Student: How does a binder grip a helical surface made largely of small or greasy residues, with charges scattered around them? That is the problem posed by the HMA domain-containing protein of Mageeibacillus indolicus.

The target is: MSLFGIKPNNNKYEITLHVKGMMCSHCEAMVNKALDVIPGIISHSAAAATGEVRIIAGEVLSEEMLAGAVTGLGYQLIDYQIRKL

The starting design, an 81-residue minibinder, is: SSSIEELLDRVEEKLRELSGEDKLEIAMPAFFILFAMAKRADRETIRRQVERFKNILVRQGFDRREAEELARRAIDIVLRN

Tutor: The binder's first helix lies against target D36, V37 and P39, while its second covers M30, A34 and a patch running from E64 to L73. All structures and binding outcomes here are computed, not measured. Each mutant is built on the best design so far, the template.

Student: Binder V11 touches target V37, and binder P29 sits against target A34, A69, G72 and L73. Would V11Y with P29V disrupt binding?

Tutor: Yes, predicted binding is badly disrupted. Both positions keep their partners and Y11 adds a hydrogen bond to the target's A34 backbone, but binder R10 loses its bond to the D36 backbone. Extra bulk may shift the first helix, though neither substitution can be blamed alone.

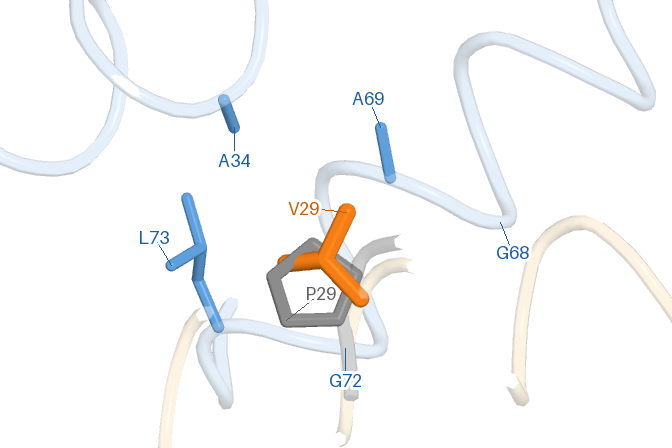
P29V, with the old side chain gray, the new one orange, and target A34, G68, A69, G72 and L73 blue. The close-ups each come from a single predicted structure, whose polar contacts are dashed; some don't hold up in repeat predictions, and the text doesn't count them.

Student: Besides that backbone bond, R10 touches target V37 and P39. In a binder loop, K39 forms a salt bridge with target E64. Is the R10M, K39R mutant stronger or weaker?

Tutor: Much weaker in the prediction, with no reliable placement on the target. Methionine cannot supply arginine's hydrogen bond, a plausible cause, but K39R may contribute.

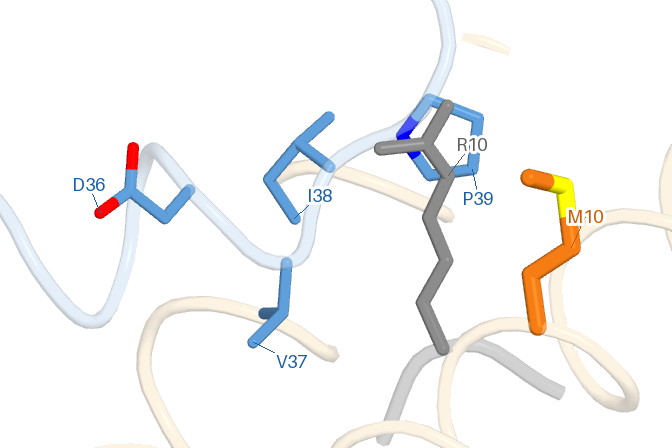
R10M beside target D36, V37, I38 and P39.

Student: Binder S3 grazes target P39, and E25, in the second helix, rests on target M30. In what direction, if any, would S3A with E25R move binding?

Tutor: Upward, by prediction, and this becomes the template. A3 remains peripheral, while R25 keeps M30 and hydrogen-bonds to target Y75, although binder D22 loses its salt bridge to target K33. Arginine's reach and donor groups may explain the gain, but the substitutions are not separated.

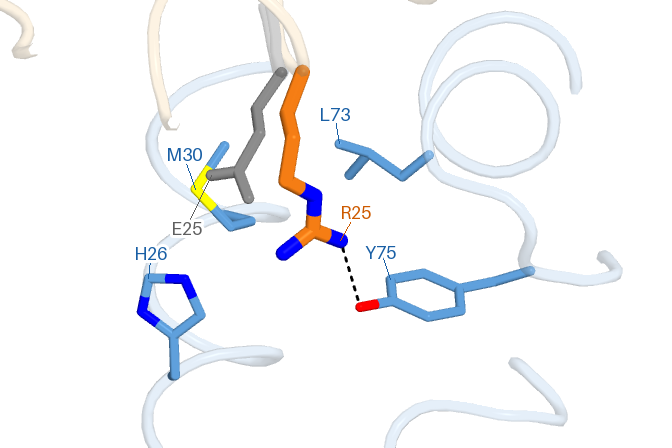
E25R with target H26, M30, L73 and Y75.

Student: Is binding gained or reduced with K39N, which replaces the lysine paired with target E64?

Tutor: Sharply reduced, in the model. N39 makes no lasting contact, probably because a short, neutral amide cannot replace the charge pair.

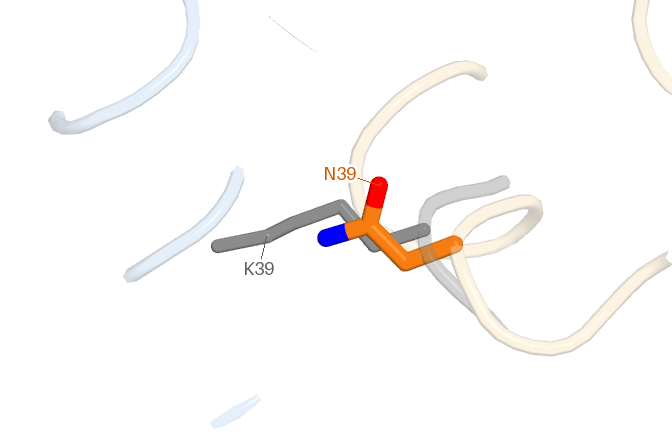
K39N, with the old binder laid onto the new pose.

Student: Binder D22 and R25 both touch target M30, and R25 bonds to Y75. Is the D22P, R25F mutant predicted to bind less well than the template?

Tutor: Yes, predicted binding is far weaker, and no dependable complex emerges. Phenylalanine cannot make that hydrogen bond, and proline constrains the backbone, so either could be responsible.

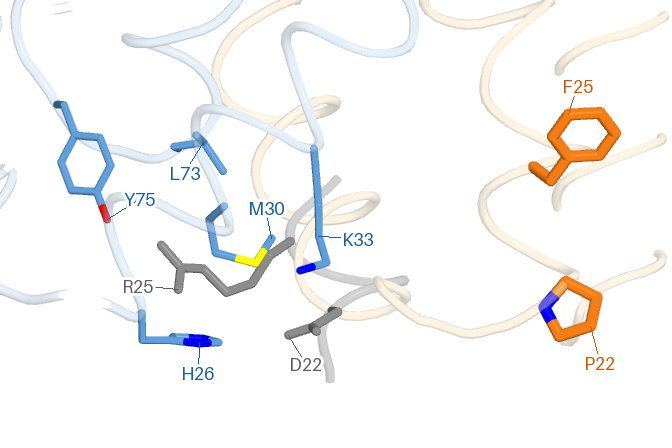
R25F and D22P laid onto the earlier pose, near target H26, M30, K33, L73 and Y75.

Student: First-helix K14 touches target V37 and forms a salt bridge with D36. Would K14N disrupt binding?

Tutor: Yes, a severe loss is predicted. N14 keeps V37 but loses D36, suggesting that this spot needs a long, positive side chain.

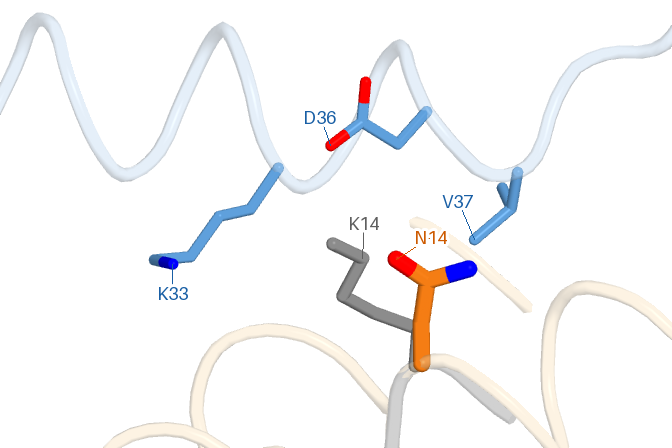
K14N beside target K33, D36 and V37.

Student: Now take D22S alone, where the binder's aspartate leans on target M30. Stronger or weaker?

Tutor: Far weaker, as modelled, without a trustworthy binding arrangement. The M30 contact hardly explains so large an effect.

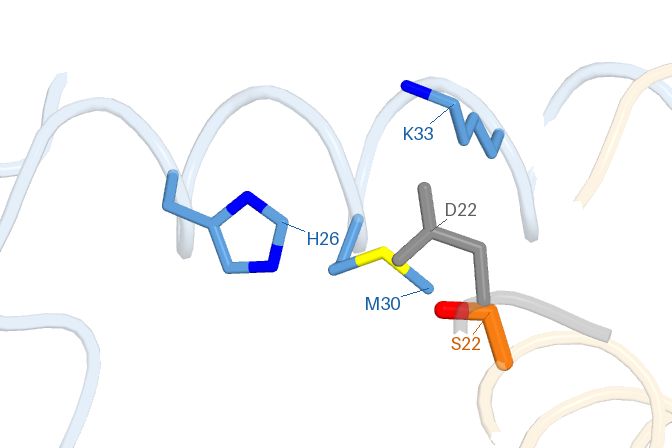
D22S laid onto the earlier pose, near target H26, M30 and K33.

Student: Binder E6 touches target P39, and binder L7 touches both V37 and P39. Which way, if any, would E6R with L7I move binding?

Tutor: Steeply downward, in the prediction. R6 keeps P39 and gains a salt bridge to target E59, but I7 loses V37, which binder I33 now touches. The new charge pair apparently cannot offset the altered packing.

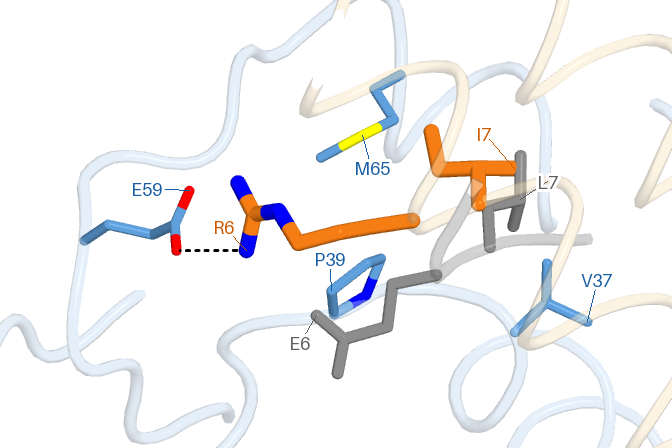
L7I and E6R with target V37, P39, E59 and M65.

Student: Binder R10 bonds to the target's D36 backbone and lies along V37, I38 and P39. Binder A36 fits against target E64 and M65. Is binding gained or reduced with R10Y and A36Q?

Tutor: Predicted binding is greatly reduced, and the binder's position becomes uncertain. Tyrosine may miss the backbone bond, or glutamine may crowd a space that suits alanine.

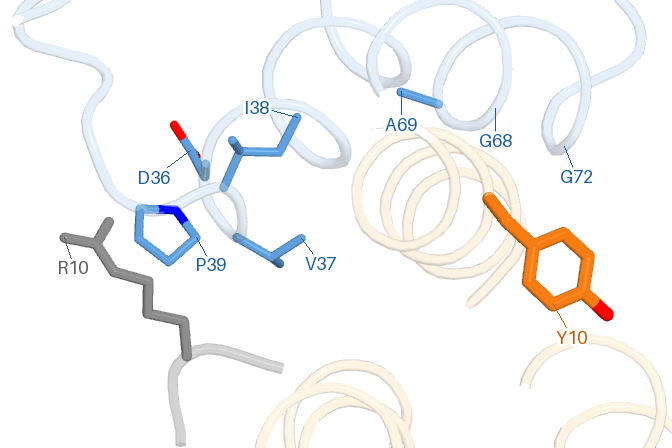
R10Y laid onto the earlier pose, with target residues including D36, V37, I38 and P39.

Student: Binder L7 and V11 share target V37, with L7 also on P39. Is the L7K, V11I mutant expected to bind less well than the template?

Tutor: Yes, it is expected to bind much less well, with no convincing docked structure. A charge on this nonpolar patch could be costly, though the larger isoleucine might also interfere.

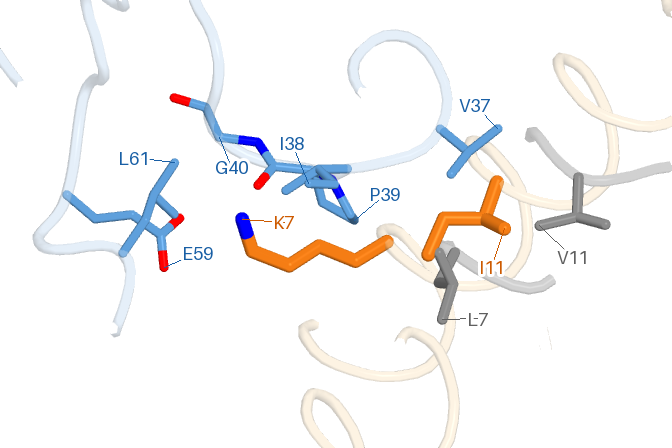
L7K and V11I laid onto the earlier pose, with target residues including V37, I38 and P39.

Student: Would E6I, at the first-helix glutamate resting on target P39, disrupt binding?

Tutor: Yes, heavily, according to the model. I6 still touches P39, but binder R10 loses both P39 and its D36 backbone bond, and binder D22 leaves target M30. The cost seems to arise indirectly, through a shift in how the binder sits.

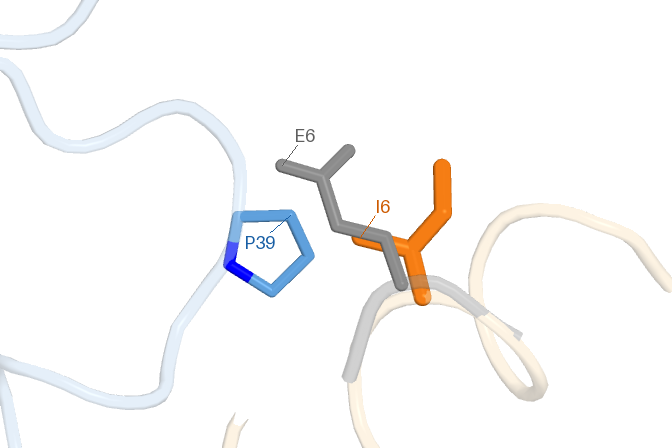
E6I beside target P39.

Student: Second-helix P29 lies against target A34, A69, G72 and L73. Pick the word for P29A: stronger or weaker?

Tutor: Stronger, by prediction, so P29A joins the template. A29 keeps all those partners except A34. Binder R10 trades its P39 contact for a hydrogen bond to the target's I38 backbone, and binder R25 gains target L73. Alanine probably suits the helix better while staying small enough for this close approach.

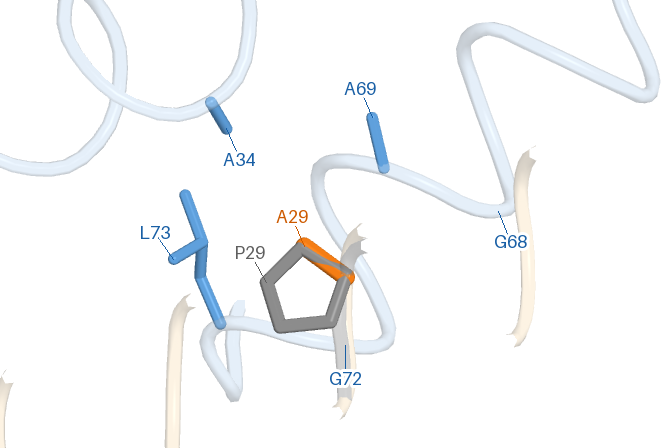
P29A facing target A34, G68, A69, G72 and L73.

Student: Binder D22 now bonds to target H26 and touches M30, while third-helix E44 has no regular target partner. Where would D22E with E44R move binding?

Tutor: Predicted binding stays about level, and the template stands. E22 touches H26 and M30 and swaps the hydrogen bond for a salt bridge with target K33, perhaps an even trade. R44 stays out of the interface.

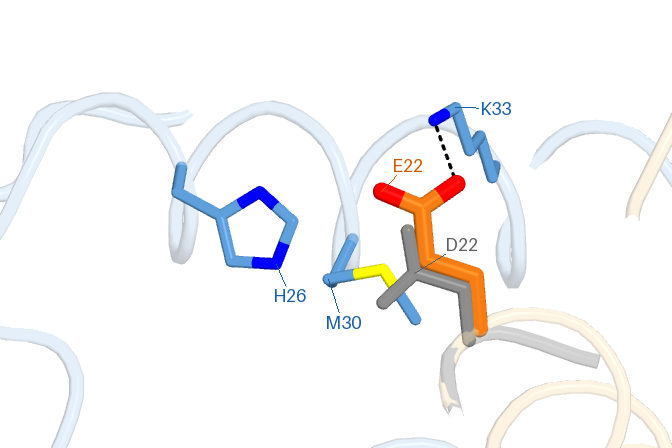
D22E with target H26, M30 and K33.

Student: Is binding gained or reduced with L7Y, at the leucine covering target V37 and P39?

Tutor: Reduced, as computed. Y7 keeps both partners, but binder M37 loses target M65. The larger ring may change the seating of the neighbouring helix.

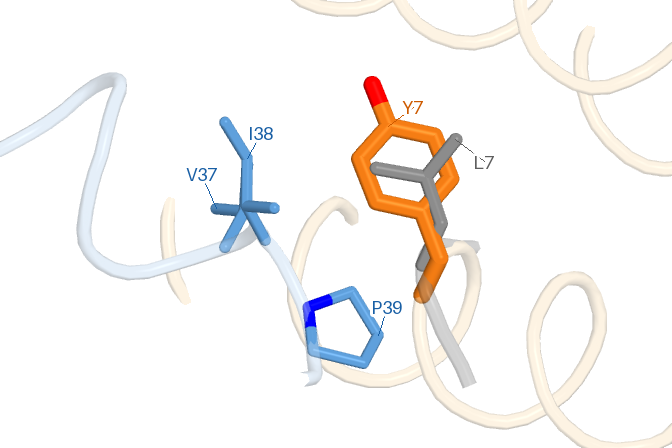
L7Y against target V37, I38 and P39.

Student: Binder K39 still pairs with target E64. Is the K39N mutant predicted to bind less well than the present template?

Tutor: Yes, predicted binding is weaker, though the drop is smaller than before. N39 again lets go of E64, the likely cause.

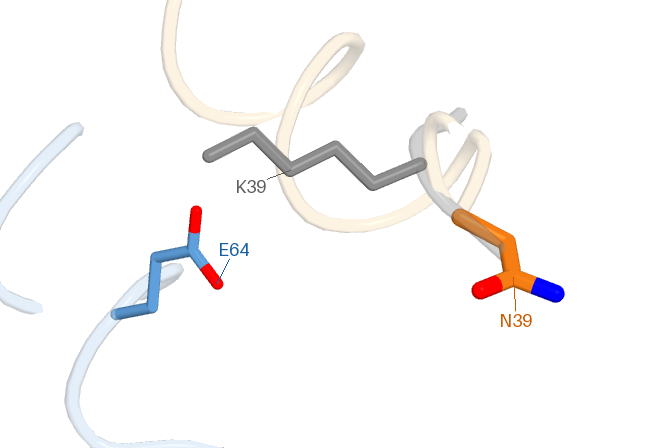
K39N near target E64.

Student: Binder D22 meets target H26 and M30, and second-helix F32 covers target G68, T71 and G72. Would D22G with F32A disrupt binding?

Tutor: No, modelled binding looks undisturbed, and the template stays. G22 only brushes M30 and A32 retains just G68, while binder I77 picks up T71, possibly compensating. The contacts do not explain why glycine is tolerated here when serine fares so poorly on the earlier template.

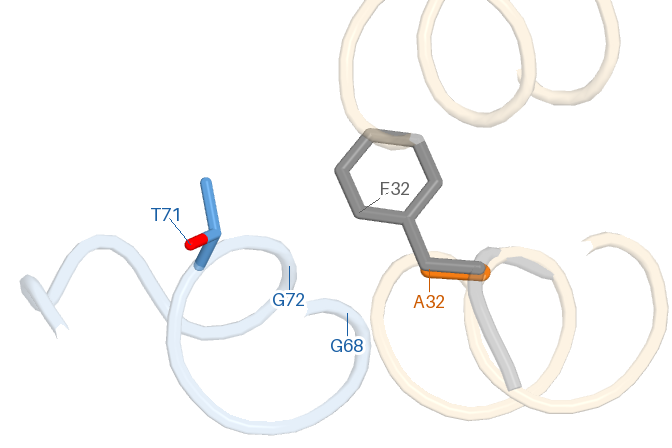
F32A over target G68, T71 and G72.

Student: F32L changes that same ring, and comes with F53M, at a third-helix position lacking any steady target contact. Stronger or weaker?

Tutor: Stronger, the prediction says, and both are carried forward. L32 keeps target G68 and T71 but not G72, M53 remains off the interface, and binder A29 loses target L73. Those contacts do not explain the gain. Leucine might fit the shallow surface better, or methionine might adjust the binder's own packing.

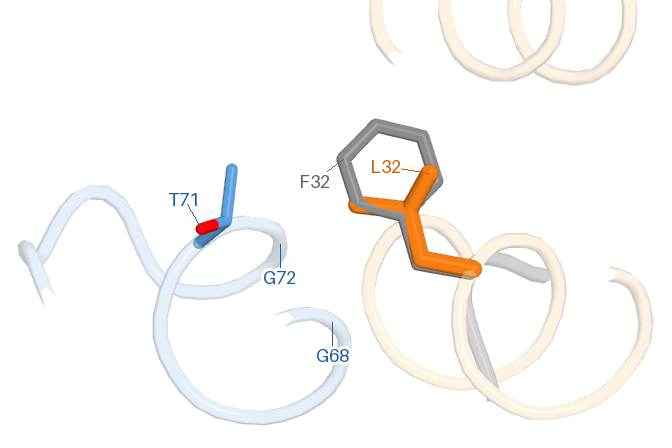
F32L over target G68, T71 and G72.

Student: Binder I33 nestles among target I38, M65 and A69, and binder K39 retains its E64 salt bridge. In what direction would I33V with K39I move binding?

Tutor: Neither direction; predicted binding holds roughly steady, so the template remains. V33 keeps the same partners, while I39 loses E64. The salt bridge thus seems dispensable in this setting, and lost charge may be only part of asparagine's problem.

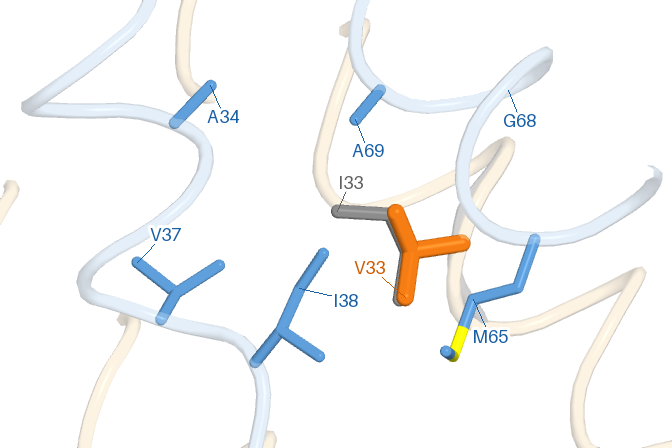
I33V among target A34, V37, I38, M65, G68 and A69.

Student: Second-helix E21 makes no persistent contact with the target. Is binding gained or reduced with E21S?

Tutor: Neither; it is essentially unchanged in the model, and the substitution is not kept. S21 has no steady partner either, which probably explains the indifference.

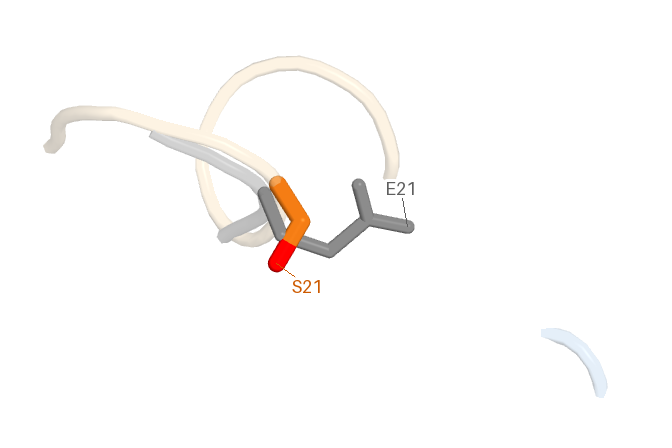
A close-up of E21S on the binder.

Student: Which design is best overall?

Tutor: The one carrying S3A, E25R, P29A, F32L and F53M. It is predicted to bind far better than the start, with a confidently modelled interface.

Its sequence is: SSAIEELLDRVEEKLRELSGEDKLRIAMAAFLILFAMAKRADRETIRRQVERMKNILVRQGFDRREAEELARRAIDIVLRN

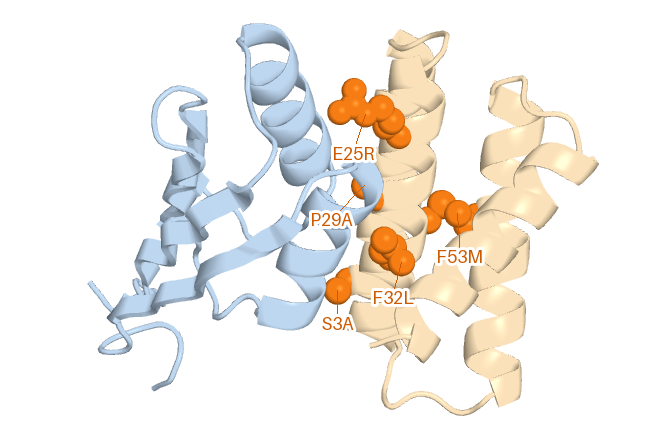
The whole final complex, with the target pale blue, the binder pale orange, and side chains that differ from the start as orange spheres.

Student: What does this target want from a binder?

Tutor: The predictions favor a compact nonpolar centre bordered by long, positive side chains. On the first helix, they favor L7 and V11 against target V37, R10 bonding to the target's backbone at D36 and I38, and K14 pairing with D36. On the second, they favor R25 reaching target L73 and Y75, small alanines at 29 and 36, and aliphatic residues at 32 and 33 over target I38, M65, G68, A69 and T71.

They disfavor asparagine at binder positions 14 and 39, isoleucine at 6, tyrosine at 7 and serine at 22, although 22 and 39 accept some other residues in combination. Replacing R10 or enlarging V11 also looks risky, but that evidence comes only from paired substitutions.